# Fitting a nanobody to a sugar ABC transporter permease

The target is a sugar ABC transporter permease from an unclassified member of the Cyanobacteriota, and the sequence used may be just one domain. The site consists of a β-strand and a neighbouring helix.

Target sequence: MKVTISLNDPDLSDEALQRYVEALVPQVKEVDGVEDATLVPFNQALAVAGMTPKSVGGFLIGAMQAEVNFENIGKLWNFLKDRLANKSLEAAFEAPDGRKFTGKANNQEDFEFLMQQAEEFFKA

Starting nanobody: QVQLVESGGGLVQAGGSLRLSCAASGASFSIDGMTWFRQAPGKEREFVAAVKWIDGSTTYLPSVKGRFTISRDNAKNTVYLQMSSLKPEDTAVYYCGGLFGDLDDPHEVTFYWGQGTQVTVSS

The predicted pose of the binder on its target:
Amino acid sequence: MKVTISLNDPDLSDEALQRYVEALVPQVKEVDGVEDATLVPFNQALAVAGMTPKSVGGFLIGAMQAEVNFENIGKLWNFLKDRLANKSLEAAFEAPDGRKFTGKANNQEDFEFLMQQAEEFFKA
Amino acid sequence: QVQLVESGGGLVQAGGSLRLSCAASGASFSIDGMTWFRQAPGKEREFVAAVKWIDGSTTYLPSVKGRFTISRDNAKNTVYLQMSSLKPEDTAVYYCGGLFGDLDDPHEVTFYWGQGTQVTVSS
Repeated sequence: MKVTISLNDPDLSDEALQRYVEALVPQVKEVDGVEDATLVPFNQALAVAGMTPKSVGGFLIGAMQAEVNFENIGKLWNFLKDRLANKSLEAAFEAPDGRKFTGKANNQEDFEFLMQQAEEFFKA
Repeated sequence: QVQLVESGGGLVQAGGSLRLSCAASGASFSIDGMTWFRQAPGKEREFVAAVKWIDGSTTYLPSVKGRFTISRDNAKNTVYLQMSSLKPEDTAVYYCGGLFGDLDDPHEVTFYWGQGTQVTVSS
């Protein structure tokens, strides 16, 4: 399962937010059941016609991506929930069968709720 | 983008009734059904009631079963929560939520929920 997390924090500059995510990626790699974790290359983003794409060092600002075994996705959630507290985020989940679940969370409580709804979606 | 707007909340005495409404903006339709959740201060957001489109089946939190009724207006993209015999422990912000998809790509879904409507039940 591929999980993409995009963070926003109105108290951080783009550069500070990117450094925060850069520090998280190696920690996410250490979570049990995570096979890989990376920043998101900007060339995967849709460019708006007539606009210059925005990035830091060739990556989407505030975004990371992980490959996780579905059985261990709860361990990734437990790791992330305390580290994403009081940040807003968008999460996208893509199962091997091609199903995709996307949602937004404005705080830790929303994040926990969003993760529960994602789990229910993929159980079906 | 889909926006869900809850309405109908307010202050009511114990034993009273309220009807909450959940309206979806635009031409978007929820794929599977709609769900009501609630969150009291300092507590986790909890499931309250759901309705499924495929068979019209309903599910309720045990503590509200027999007091709350979820329903759909077939002519509108609107879901209701009729609440009766309200108790102080029903005091919470009530949210509606659901899975929304593209009609051209129904295997990709986005979960949306509204900003909520406050229900306060006084003793």

All structures and binding outcomes here are computed, and none has been checked by experiment. Numbering runs sequentially along each chain, without an antibody scheme, and residues belong to the binder unless marked as the target's.

In the starting model, CDR3 pairs with the target strand through backbone hydrogen bonds. The framework meets the helix, where Phe37 and Trp113 lie against target Phe113 and Arg45 forms a salt bridge with target Asp110. Each trial mutates the incumbent, the best design so far.

## CDR3 along the target strand

Leu99 rests against target Phe101 and Phe121, while Thr110 grazes target Thr102. Would you expect L99V/T110K to loosen the binder's hold? Yes, the predicted hold is far looser, and no reliable pose emerges. Valine may fall short of the aromatic rings, or lysine may suit the strand poorly.

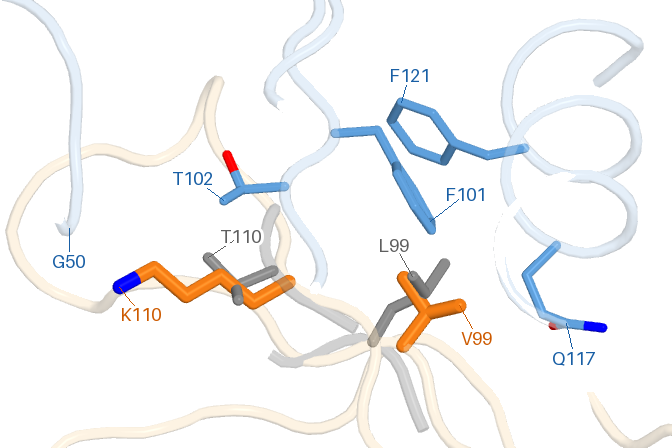
L99V/T110K is shown near target Phe101, Thr102 and Phe121, with old side chains gray, new ones orange and target residues blue. In every panel, a dashed line is a polar contact in that particular model; some don't hold up in repeat predictions, and the text doesn't count them.

Val109 and Phe111, on either side of Thr110, both bond to the strand's backbone and touch target Phe101. Val109 also meets target Phe121, and Phe111 meets target Phe113, Leu114 and Gln117. Should we expect V109L/T110S/F111K to improve the binder? No, expect a steep decline. The pose is uncertain, but a charge in this largely hydrophobic patch is a plausible cause.

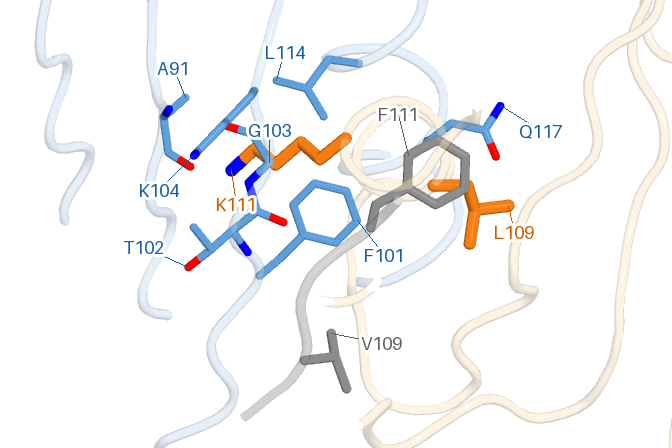
F111K and V109L are overlaid on the earlier pose, near target Phe101, Leu114 and Gln117.

Glu108 lies against target Lys100, while Leu99 and Phe111 share target Phe101. Is L99N/E108D/F111L favourable for binding? No, it is predicted to be highly unfavourable, with no dependable placement. Lost hydrophobic surface at 99 and 111 may be responsible.

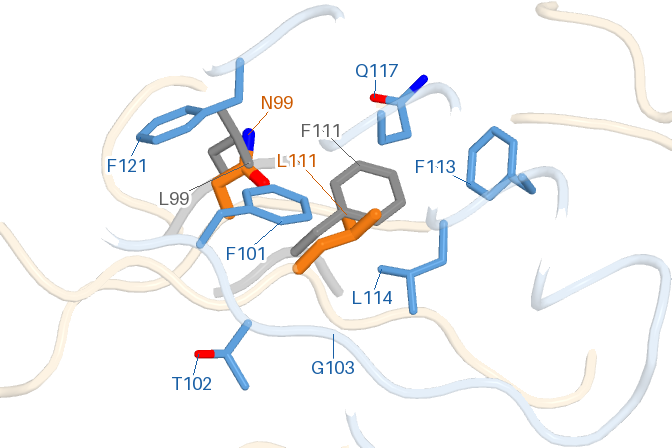
F111L and L99N appear with target Phe101, Phe113 and Phe121.

## The strand's end and the middle of the site

Gly33 in CDR1 has no lasting target contact, and His107 makes a backbone hydrogen bond with target Lys100. If we make G33S/H107R, do we lose affinity? No, predicted affinity rises, and this becomes the incumbent. Arg107 keeps that bond, adds one to the backbone of target Asp97 and rests on target Gly98. Its reach probably explains the gain, although an indirect effect of Ser33 cannot be excluded.

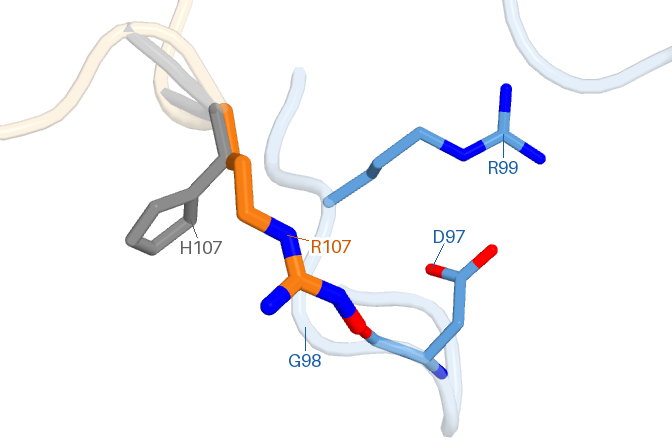
H107R is shown beside target Asp97, Gly98 and Arg99.

Val109 sits against target Phe101 and Phe121, and Thr110 now rests on target Thr102. Does V109I/T110L leave affinity intact? No, computed affinity drops sharply, and the binder finds no convincing pose. Position 109 may have little spare room, or leucine may support the strand pairing less well than threonine.

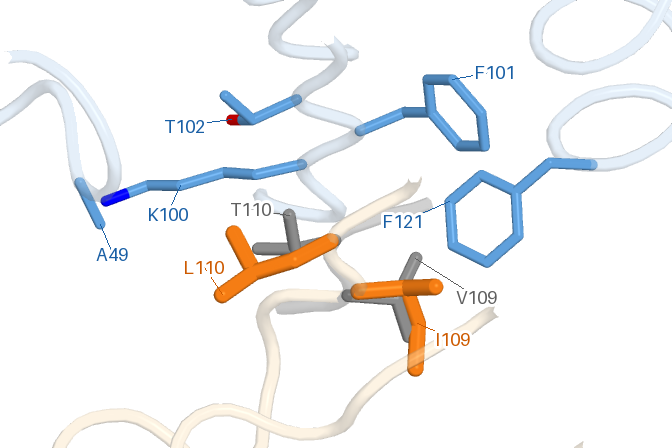
V109I/T110L appears with target Phe101, Thr102 and Phe121.

Thr110 contacts target Thr102, and Phe111 spans target Phe101, Phe113 and Gln117. Would you expect T110S/F111N to loosen the hold? Yes, the modelled hold weakens greatly. The new contacts are uncertain, but a small polar amide seems a poor substitute for a ring linking strand and helix.

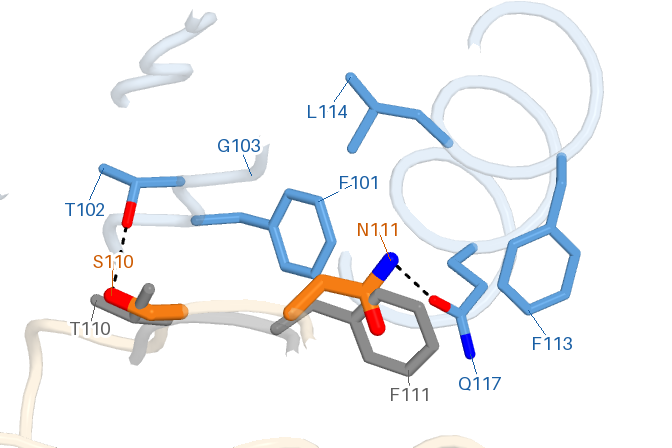
F111N and T110S are drawn with target Phe101, Thr102, Phe113 and Gln117.

Leu99 and Val109 both touch target Phe101, and Arg107 reaches target Asp97. With L99M/R107H/V109Q, should the binder improve? No, a large decline is expected, without a trustworthy pose. Histidine probably gives up arginine's extra contacts, and glutamine brings a polar group to an aromatic surface. Methionine's own effect cannot be separated here.

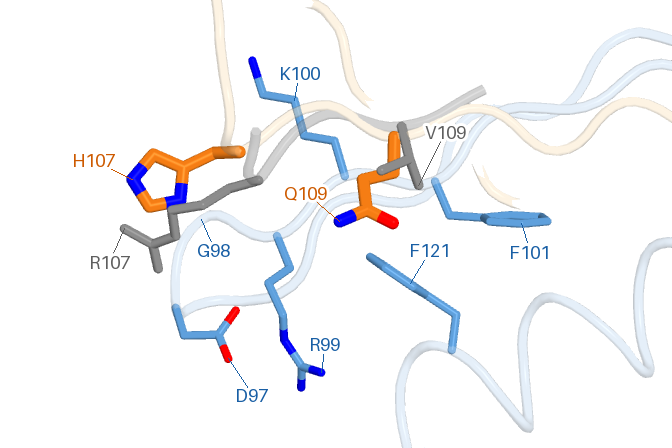
V109Q and R107H appear with target Asp97, Lys100, Phe101 and Phe121.

Arg107 contacts target Asp97 and Gly98, Glu108 meets target Lys100, and Phe111 bridges strand and helix. Is R107W/E108D/F111L a favourable change? No, the prediction is strongly unfavourable. The pose shifts: Trp107 lies on target Asp97 and Arg99, and Leu111 trades target Phe113 and Gln117 for Leu114. Leu99 gains target Phe121, but Phe37 loses target Gln117. The backbone bonds to the strand survive, suggesting that pairing alone is insufficient.

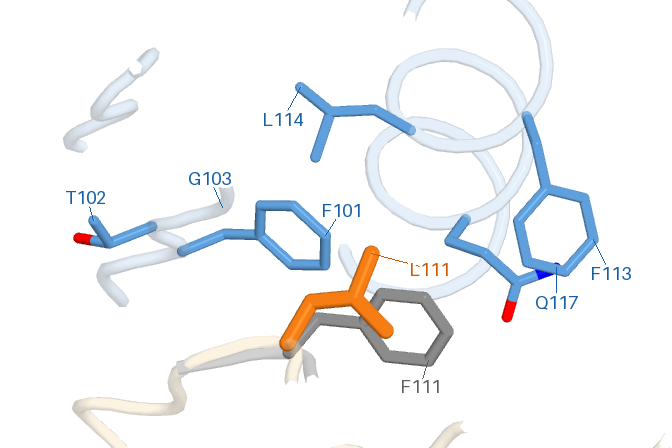
F111L is shown among target Phe101, Phe113, Leu114 and Gln117.

Leu99 and Val109 cover target Phe101, with Glu108 alongside target Lys100. Do we lose affinity with L99V/E108P/V109A? Yes, predicted affinity falls a long way, and no clear pose remains. Smaller side chains may leave a gap, and proline may distort the paired backbone.

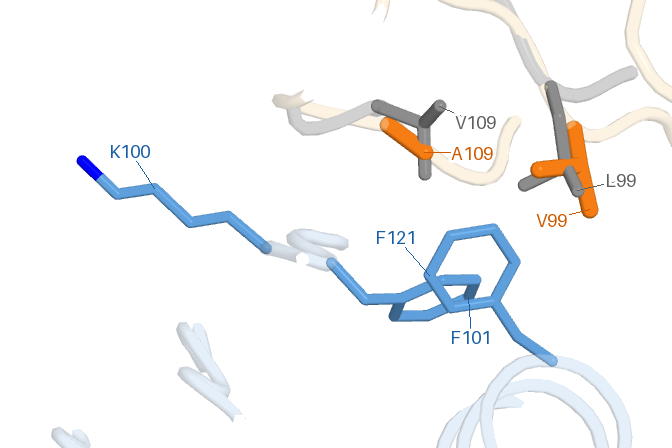
V109A and L99V are drawn near target Lys100, Phe101 and Phe121.

## The aromatic patch and surrounding loops

Asp32 and Gly101 make no persistent target contact, while Glu108 leans on target Lys100. Does D32Y/G101R/E108L leave affinity unchanged? No, predicted affinity increases, and all three mutations enter the incumbent. Tyr32 reaches target Phe121, Leu108 stays against target Lys100, and Arg101 finds no steady partner. Asp105 gains a salt bridge with target Lys100 and Thr110 a hydrogen bond to target Thr102, while Phe37 loses target Gln117 and Phe111 loses target Phe113. The aromatic contact may help, and removing glutamate may free the lysine for Asp105, but neither effect is isolated.

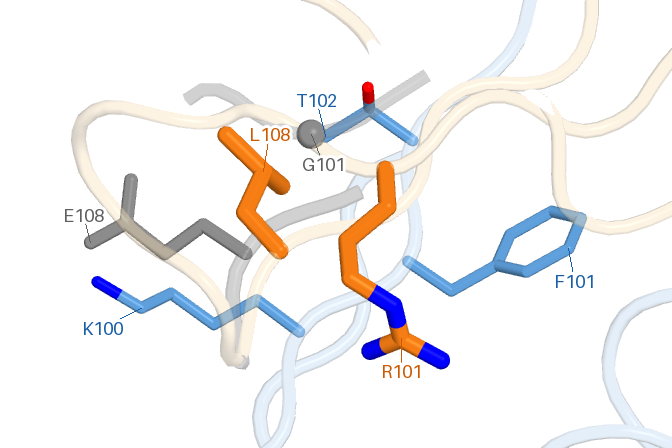
E108L and G101R appear with target Lys100, Phe101 and Thr102.

Tyr32 touches target Phe121, Arg107 bonds to target Asp97, and Thr110 bonds to target Thr102. Would you expect Y32L/R107K/T110I to loosen the hold? Yes, it is predicted to loosen. Lys107 preserves arginine's contacts, but Leu32 loses the ring contact and Ile110, lacking a hydroxyl, only brushes target Thr102. Those losses are the likelier causes.

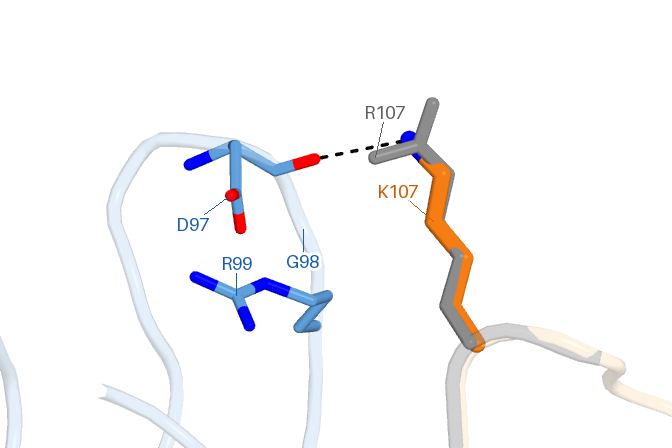
R107K is shown beside target Asp97, Gly98 and Arg99.

Asp105 pairs with target Lys100, while Leu99 and Phe111 lie on target Phe101. If we introduce L99Y/D105N/F111L, should we expect improvement? No, expect much weaker binding. No pose is secure, but asparagine cannot form the salt bridge, and moving bulk from 111 to 99 may spoil the fit.

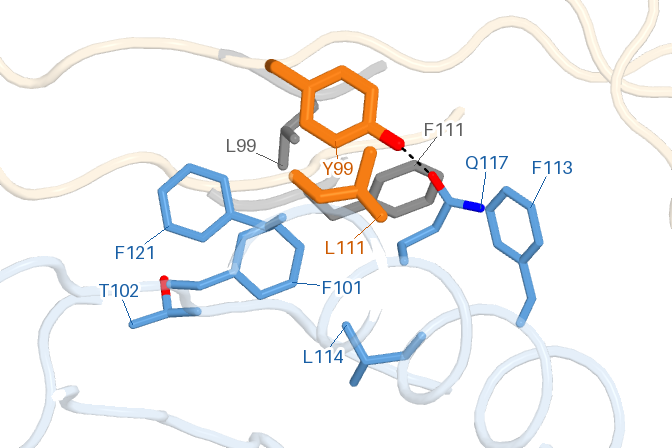
F111L and L99Y are drawn with target Phe101, Leu114, Gln117 and Phe121.

Lys52 in CDR2 skims target Glu120, Leu99 meets target Phe101, and Arg107 engages target Asp97 and Gly98. Is K52H/L99I/R107Y favourable? It is predicted to be roughly neutral, so the incumbent stays. His52 has no steady contact, and Ile99 retains target Phe101. Tyr107 loses the bond to target Asp97 but lies along target Gly98 and Arg99, which may compensate.

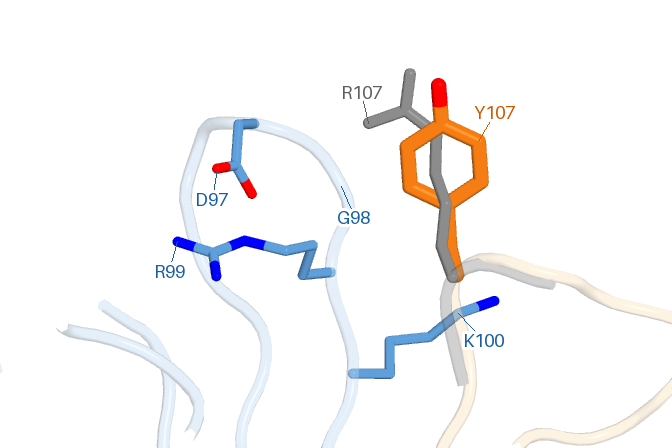
R107Y appears with target Asp97, Gly98, Arg99 and Lys100.

Leu108 rests on target Lys100, and Phe111 on target Phe101, Leu114 and Gln117. If we make L108Y/F111K, do we lose affinity? Yes, computed affinity falls heavily, leaving the placement unresolved. The cost of burying lysine is again a likely reason, though tyrosine may contribute.

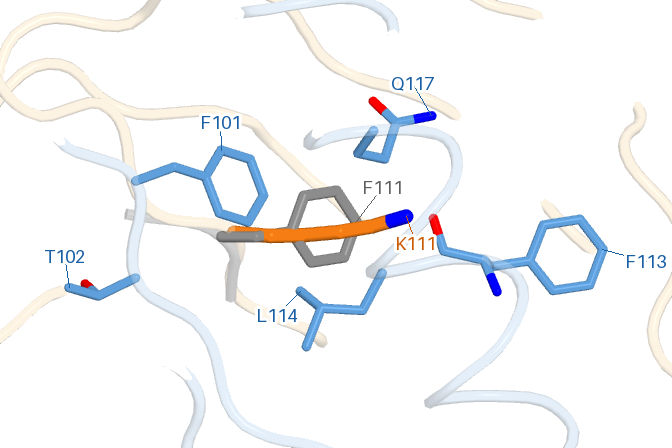
F111K is overlaid on the earlier pose, near target Phe101, Leu114 and Gln117.

Tyr32 touches target Phe121, Leu99 touches target Phe101, and Val109 touches both. Does Y32W/L99S/V109D leave affinity intact? No, modelled affinity drops steeply. Asp109 keeps its backbone bonds but loses target Phe101, which Ser99 scarcely reaches, and Trp32 makes no lasting contact. Polar replacements probably leave the aromatic patch poorly covered.

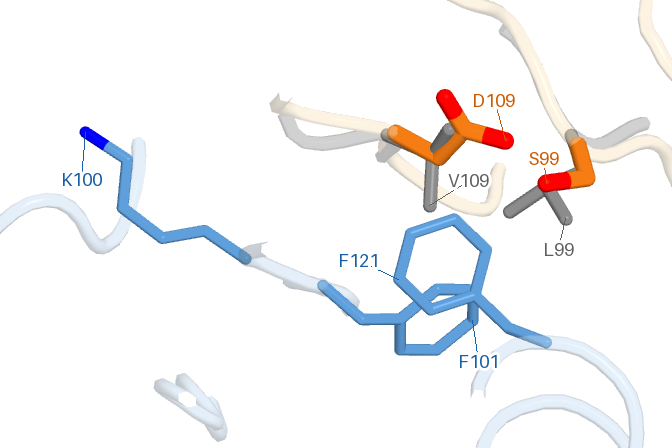
V109D and L99S are shown with target Lys100, Phe101 and Phe121.

Ser28 and Ile54 have no steady target partners, and Leu99 contacts target Phe101. Would you expect S28T/I54D/L99M to loosen the hold? No, the predicted hold tightens, making this the incumbent. Met99 keeps target Phe101 and extends to target Gln117 and Phe121. Its long, flexible side chain is the likeliest explanation, although Thr28 and Asp54 could act without direct contact.

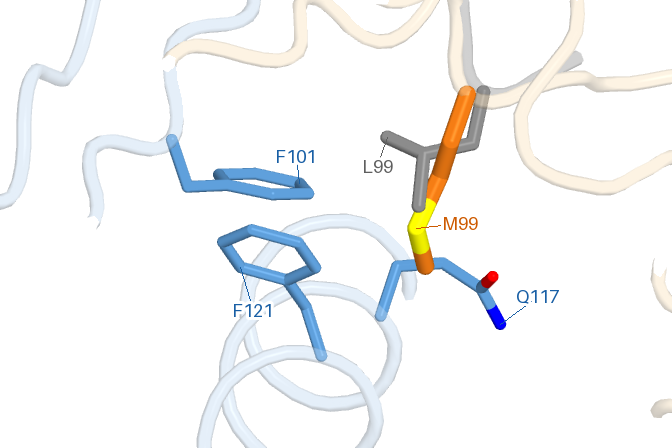
L99M appears with target Phe101, Gln117 and Phe121.

## The whole interface

The best design carries S28T/D32Y/G33S/I54D/L99M/G101R/H107R/E108L. It is predicted to bind far better than the starting nanobody, with a confidently modelled interface.

Final sequence: QVQLVESGGGLVQAGGSLRLSCAASGATFSIYSMTWFRQAPGKEREFVAAVKWDDGSTTYLPSVKGRFTISRDNAKNTVYLQMSSLKPEDTAVYYCGGMFRDLDDPRLVTFYWGQGTQVTVSS

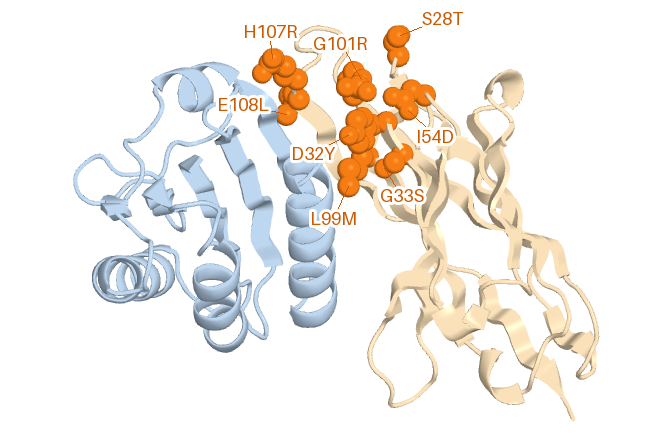
The final complex shows the target in pale blue, the binder in pale orange and the mutated side chains as orange spheres.

The predictions favor a CDR3 whose backbone at 107, 109 and 111 pairs with target Lys100 and Thr102, while hydrophobic side chains cover target Phe101 and Phe121. That cover comes from compact Val109, aromatic Phe111, flexible Met99 and, from CDR1, Tyr32.

Around this core, they favor Arg107 reaching target Asp97, with tyrosine apparently tolerated there. Leu108 and acidic Asp105 suit target Lys100, and Thr110 offers a hydroxyl to target Thr102. Framework residues Phe37, Gln39, Arg45 and Trp113 hold the helix in the model, but no trial tests them.

Above all, the predictions argue against small or polar residues at 99 and against replacing Val109 or Phe111. Every trial that changes either of those two fares far worse, even with conservative substitutions, although each includes other mutations too.